Scientist: The target is a Reelin domain-containing protein from Endopterygota.

Target sequence: MLRKVLLVVSFVLSLTTGLPDGAPPDTCVKNNRPNHGKTTSQPIHTLPYQVVASSNVYGPGTTIHVTISGGDVFRGFFIQARDAQTNEWIGEWQQSANTQTIPECSAITHADPKDKVQATLIWQAPSNKQGQVYFTGAVVKDYGTYWTDIIAQIPVYQH

Starting minibinder: QAAKFKNPAQAERVGRSMGRILRQMAKNGASPEFVADMEDIMQDFYQRSLEQMLKELAERAAQQ

Computed backbone of the complex, before any changes:
């Protein structure tokens, strides 16, 4: 047991300087660049976009649409789906030409840096579970300007 | 409100997928600055989920 914990910690610590095997070319640059610090997210109350989910209830066969829109353009996003009670990642995103998915954490992101005025992301419930879901993540307007810890809103009359 | 990795294998798979996606964004013409912002977002999420797993493992070890 203690040996198992030490092995897990050692393996995970080997990952702390970047993402395993897929570390971006910039990881070493950030770690070695004292004059290039991390950017910080914008205050959430300044979020110019609406992030709205069509529902927060799921069962087998449920599909939920998550829409990012607003009066300002954006270039990227990273959104996850989580069960509202267990906080575990749940369901899968429909992949499209303009997006990429990470099924292992029920996440979806934009594939390209072009200006967007709207994105509609399609989430599909697992075939063998039911419950409530919430959608959380980040939207990027441009370099150095992004909001994190966004939670998608549910339409008022969508009960 | 961070979700946690269930085990190190899941953490490895998620990290590999994030890296693949960042490389694909660069290949698709994303500027290094845009890729860096996306990496910061993904890395923050990854590290929080990793810390939750490590915290749970440490608590289990302390209870034994």
């Amino acid at each position: 047991m203690l040996r198992k914990v030490l092995l897990v910690v050692s393996f995970v610590l080997s990952l702390t300087t970047g993402l395993p095997d897929g570390a971006p070319p910039d990881t070493c640059v950030k770690n070695n660049r004292p004059n290039h610090g991390k950017t910080t997210s914008q205050p959430i109350h300044t979020l110019p976009y609406q992030v709205v989910a069509s529902s927060n209830v799921y069962g087998p066969g449920t599909t939920i649409h998550v829409t990012i829109s607003g009066g300002d353009v954006f270039r990227g996003f990273f959104i996850q789906a989580r069960d509202a009670q267990t906080n575990e990642w749940i369901g899968e995103w429909q992949q499209s030409a303009n997006t990429q998915t990470i099924p292992e954490c029920s996440a979806i992101t934009h594939a390209d840096p072009k200006d967007k005025v709207q994105a509609t992301l399609i989430w599909q419930a697992p075939s063998n579970k039911q419950g409530q879901v919430y959608f959380t993540g980040a939207v990027v307007k441009d370099y150095g300007t992004y909001w994190t810890d966004i939670i998608a809103q549910i339409p008022v009359y969508q009960h | 409100q961070a979700a946690k990795f269930k085990n190190p294998a899941q953490a490895e798979r998620v990290g590999r997928s994030m890296g693949r996606i960042l490389r694909q964004m660069a290949k698709n013409g994303a500027s290094p600055e845009f890729v860096a912002d996306m990496e910061d977002i993904m890395q923050d999420f990854y590290q929080r989920s990793l810390e939750q797993m490590l915290k749970e493992l440490a608590e289990r070890a302390a209870q034994q």

Colleague: All structures and binding outcomes here are computed, not measured.

Scientist: Is Q1M, F34Y and M42F together a downgrade? Binder Q1 hydrogen-bonds through its backbone to target R82 and N87. In the binder's second helix, F34 meets target R75, G76, P113 and V140, and M42 meets F78 and T109.

Colleague: Yes, a predicted downgrade. Y34 gains hydrogen bonds to target R75 and H110, but M1 loses its bonds, F42 keeps only F78, and binder N28 releases target A111. No single substitution can be blamed.

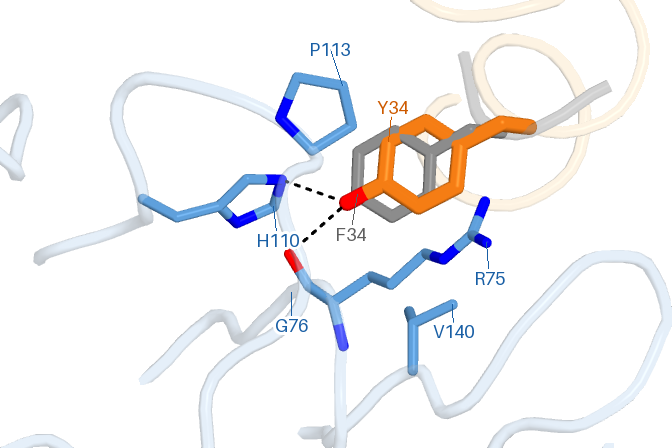
F34Y near target R75, H110 and P113, with the old side chain gray, the new orange and target residues blue. Here and below, any dashes link polar atoms that lie close in one sampled model; the text follows the consensus of the predictions, so the two can differ.

Scientist: What does R23Y do to binding? This first-helix arginine hydrogen-bonds to the target backbone at D21 and G22.

Colleague: Predicted binding weakens. Tyrosine finds no lasting contact, probably lacking arginine's flexible reach to backbone oxygens.

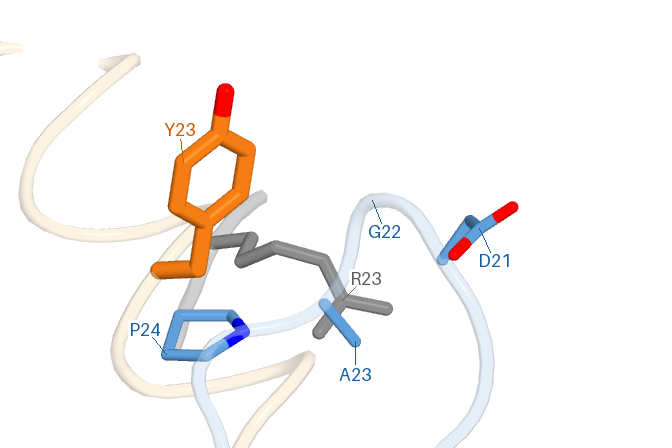
R23Y beside target D21 and G22.

Scientist: Would V14M tighten or loosen the grip? The first-helix valine rests against target E104 and C105.

Colleague: Loosen it, in the model. Methionine reaches target W89, but binder Q10, R13 and S17 lose contacts around target I102 and E104. The longer side chain may displace the helix.

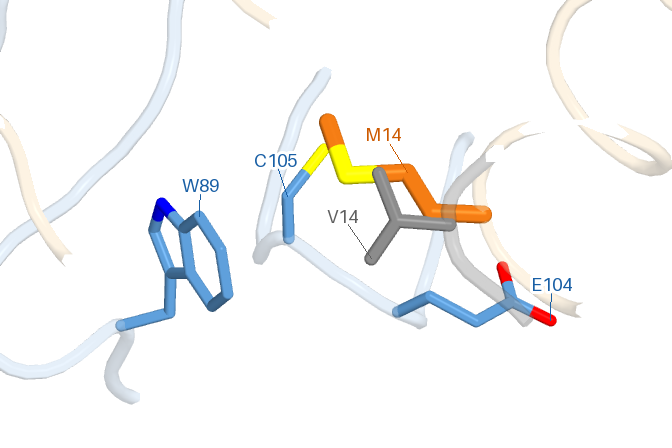
V14M with target W89, E104 and C105.

Scientist: Is the binder improved by K6F, E39P and M42L? Loop residue K6 grazes target E88, E39 forms a salt bridge with target K30, and M42 meets F78 and T109.

Colleague: It appears not; predicted binding worsens greatly, with no reliable docking. Proline could disrupt the second helix and removes a charge pair, though its effect isn't isolated.

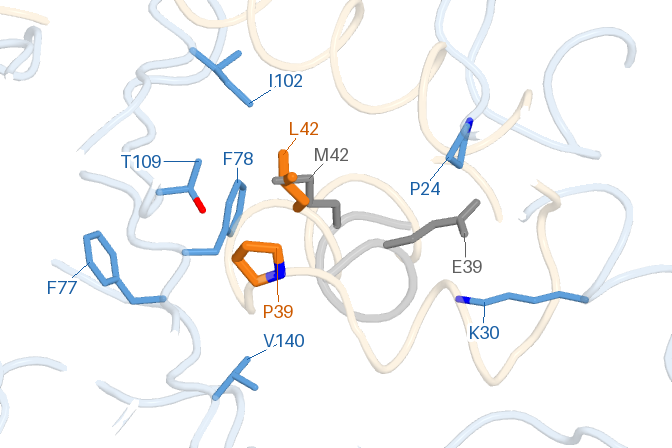
E39P and M42L overlaid on the reference pose, near target K30, F78 and T109.

Scientist: Evaluate K6N, P8L and N28M: better, worse or equivalent? K6 skims target E88, while first-helix P8 touches target V8 and F11, and N28 hydrogen-bonds to A111's backbone.

Colleague: A worse binder, as predicted. N6 has no stable partner, L8 meets target F11 and V12, and M28 lies against A111 and D112. The lost hydrogen bond may contribute.

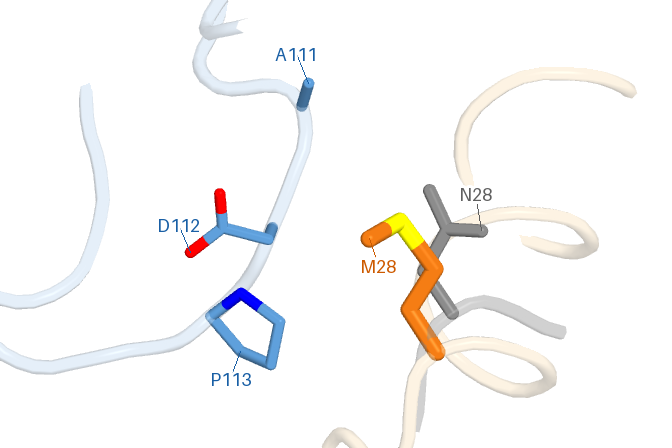
N28M beside target A111 and D112.

Scientist: Should F5V, E33K and A36I count as a downgrade? Loop residue F5 leans on target W89, second-helix E33 on Y143, and A36 has no regular partner.

Colleague: Yes, a large predicted downgrade, leaving the placement uncertain. Lost aromatic packing or the charge reversal could be responsible.

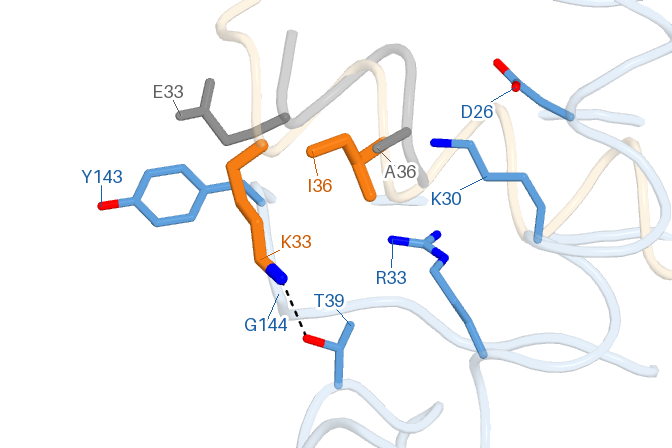
E33K and A36I near target K30, R33 and Y143.

Scientist: What follows from A2P, S17A and F45V? A2's backbone bonds to target N87, first-helix S17 touches I102, and second-helix F45 contacts F78, Q80, W89 and C105.

Colleague: Predicted binding strengthens, making this the reference. P2 and V45 only brush the target, and A17 meets E104. Binder K6 and R20 gain salt bridges to target E88 and E104, and Q1 bonds to Y134 in place of N87. Less bulk may let the binder settle differently, but the three share the credit.

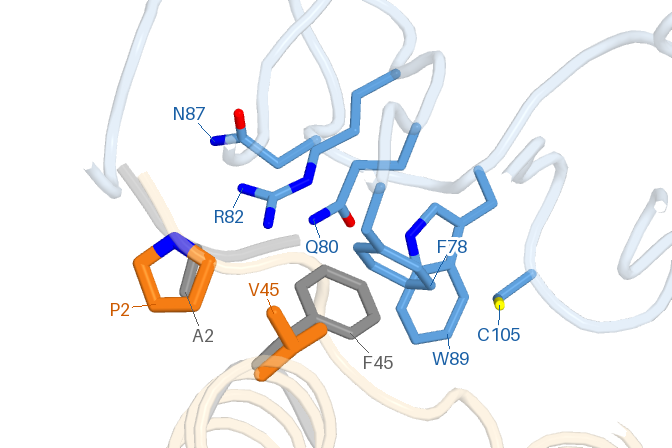
F45V and A2P with target F78, Q80, N87 and W89.

Scientist: Would G15L, M42F and S49L tighten the grip? First-helix G15 grazes the target's L19 to D21 loop, M42 touches F78, and second-helix S49 skims W89.

Colleague: They are predicted to loosen it greatly, with no convincing complex. All three add bulk, so crowding is plausible.

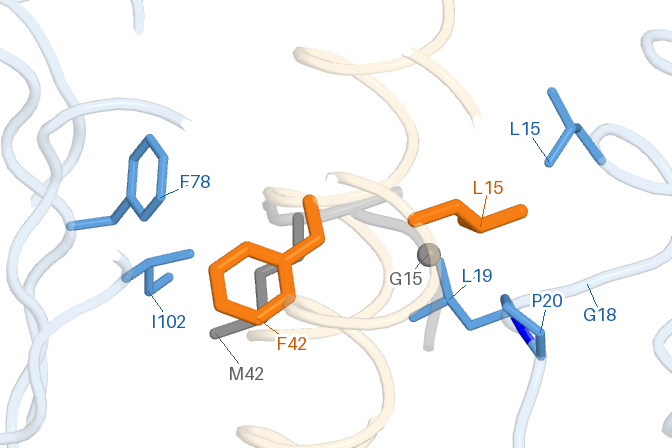
G15L and M42F near target L19, P20 and F78.

Scientist: Does Y46D improve the binder? This second-helix tyrosine lies against target L19 and P20.

Colleague: It appears not; predicted binding is far worse, without a dependable pose. A short, charged aspartate probably cannot replace a ring covering nonpolar residues.

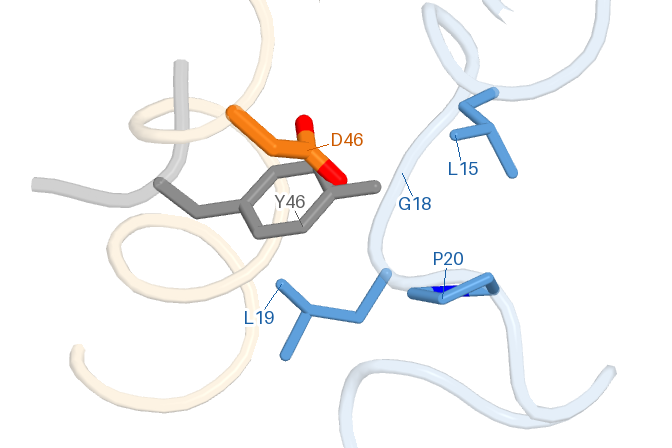
Y46D overlaid on the reference pose, beside target L19 and P20.

Scientist: How would you rate G19H? The first-helix glycine hardly reaches target L19 and D21.

Colleague: Equivalent, by prediction, so the reference stays. Histidine rests against target D21, suggesting there is room but little to gain.

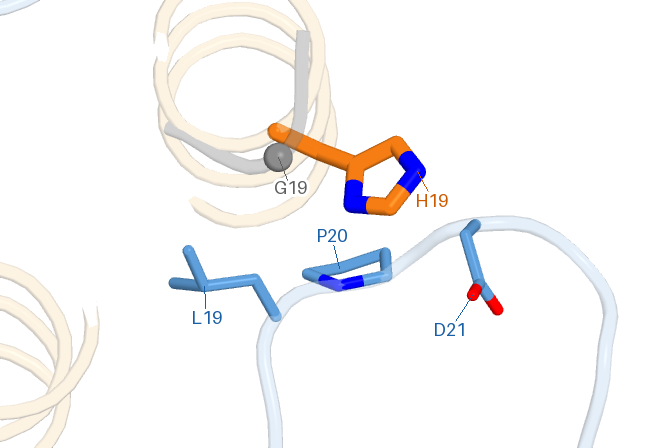
G19H with target L19, P20 and D21.

Scientist: Is P2L a downgrade? The loop proline lightly touches target R82 and N87.

Colleague: Yes, a large predicted one, with no trustworthy placement. Such faint contacts don't explain it; proline may help by restraining the binder's backbone.

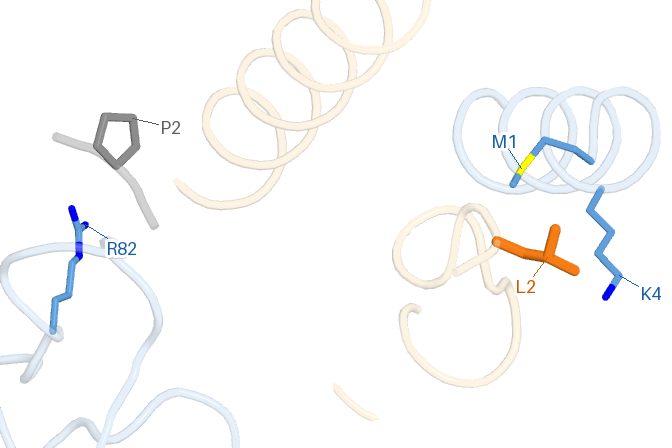
P2L overlaid on the reference pose, near target M1, K4 and R82.

Scientist: What consequence does Q24T have? This first-helix glutamine sits against target Q100.

Colleague: Computed binding weakens. Threonine scarcely reaches Q100, and binder N28 loses its bond to target A111. A short, branched side chain may support this end of the helix poorly.

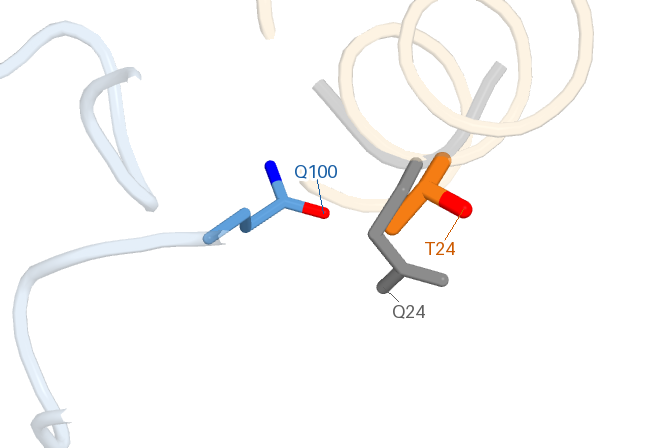
Q24T beside target Q100.

Scientist: Would P8K tighten or loosen the grip? The proline now contacts target F11 and V12.

Colleague: Tighten it, in the prediction, and this becomes the reference. Lysine keeps F11, and binder Q43 picks up target G18. The contacts give no clear reason, though lysine's hydrocarbon stem can lie against a ring while its charge stays in water.

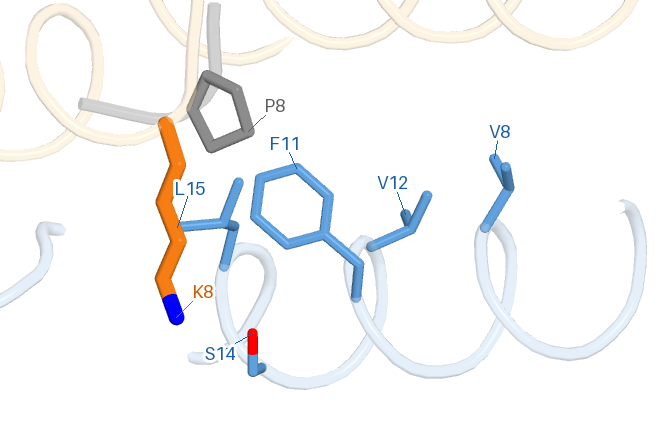
P8K with target V8, F11 and V12.

Scientist: Do M38I, S49R and A61R improve matters? Along the second helix, M38 touches target H110, S49 touches W89, and A61 grazes M1.

Colleague: Apparently not; predicted binding falls sharply and the docking is unresolved. Branching at 38 or the bulky arginines might disturb the fit.

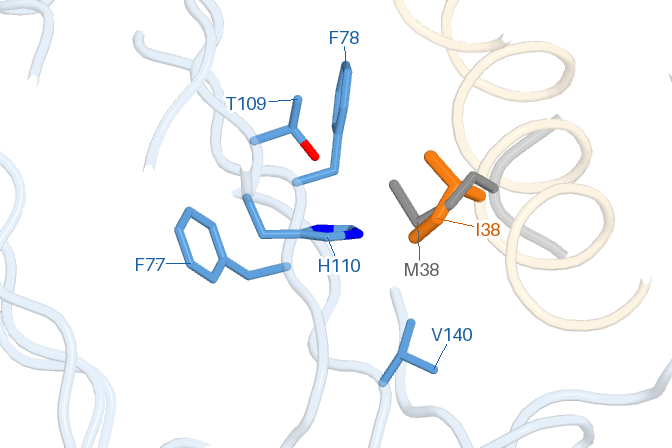
M38I near target F78, T109 and H110.

Scientist: Evaluate K8Y, N28V and D37M. K8 meets target F11, and N28 bonds to A111. Second-helix D37 hydrogen-bonds to target T39 and G144 and touches Y143 and Y146.

Colleague: A far worse predicted binder, with no credible pose. Neither valine nor methionine can reproduce those side-chain hydrogen bonds, a likely but unseparated cause.

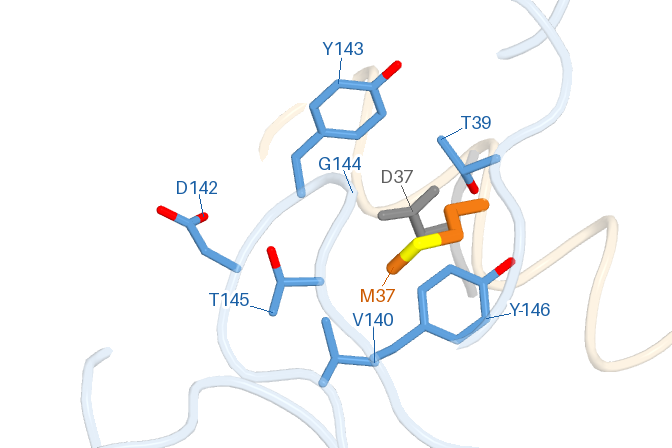
D37M overlaid on the reference pose, near target T39, Y143, G144 and Y146.

Scientist: Is F34Y alone a downgrade? The phenylalanine now contacts target R75, H110, P113 and V140.

Colleague: No, essentially a lateral move in the model, and the reference stays. Tyrosine keeps most of the packing and hydrogen-bonds to H110. That casts suspicion on Q1M or M42F in the first variant, although the background differs.

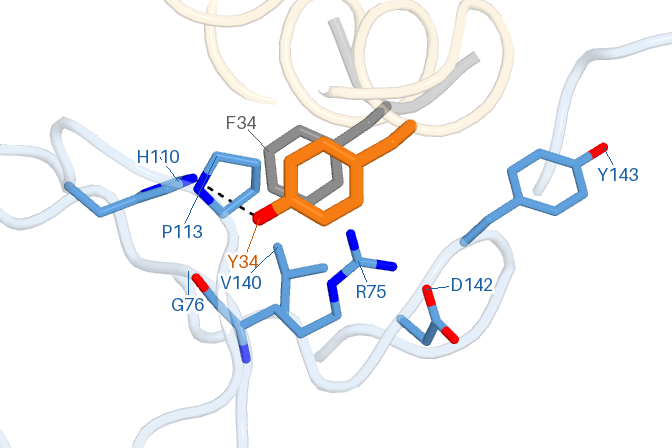
F34Y with target R75, H110, P113 and V140.

Scientist: What does M25Q do to binding? This first-helix methionine rests on target T109 and H110.

Colleague: Predicted binding strengthens, and the substitution is kept. Glutamine hydrogen-bonds to T109 and H110's backbone while still lying against H110. An amide of similar length probably suits this polar edge of the strand better.

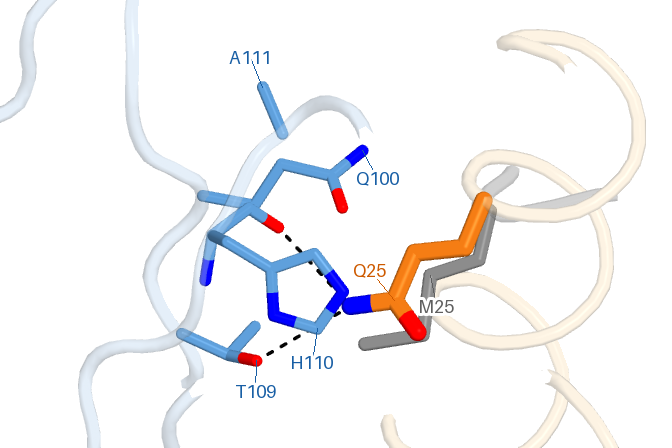
M25Q with target T109, H110 and A111.

Scientist: Which design is best overall?

Colleague: That one, carrying A2P, P8K, S17A, M25Q and F45V. It is predicted to bind far better than the starting design, with a confidently modelled interface.

Final sequence: QPAKFKNKAQAERVGRAMGRILRQQAKNGASPEFVADMEDIMQDVYQRSLEQMLKELAERAAQQ

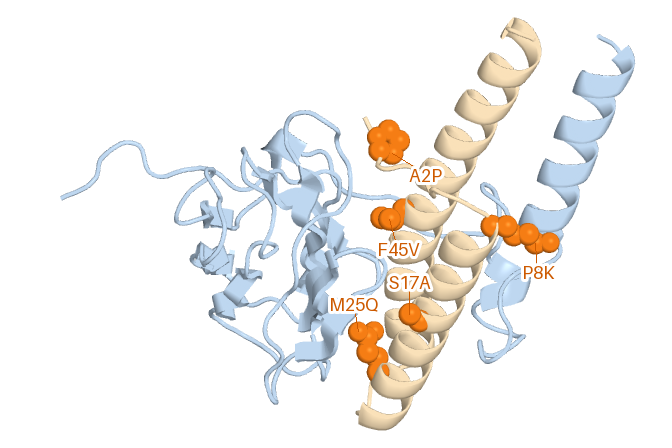
The final complex, with the target pale blue, the binder pale orange and the changed side chains as orange spheres.

Scientist: So what does this target want from a binder?

Colleague: The predictions favor nonpolar packing bordered by well-placed polar groups. Binder I41 and M42 cover target F78, F5 meets W89, and Y46 covers L19. Binder L50, M53, L54 and L57 line the target helix around F11 and L15. Either phenylalanine or tyrosine suits binder position 34, against target P113 and V140.

On the polar side, they favor binder amides at 25 and 28 for target T109 to A111, glutamine at 24 for Q100, aspartate at 37 for T39 and G144, and arginine at 48 for D149. They also favor binder proline at 2, compact valine at 14 and lysine over proline at 8.

Single substitutions argue against leucine at 2, methionine at 14, tyrosine at 23, threonine at 24 and aspartate at 46. Combined variants suggest, less firmly, avoiding a mid-helix proline, added bulk at 15, 42 and 49, and nonpolar replacements at 28 and 37.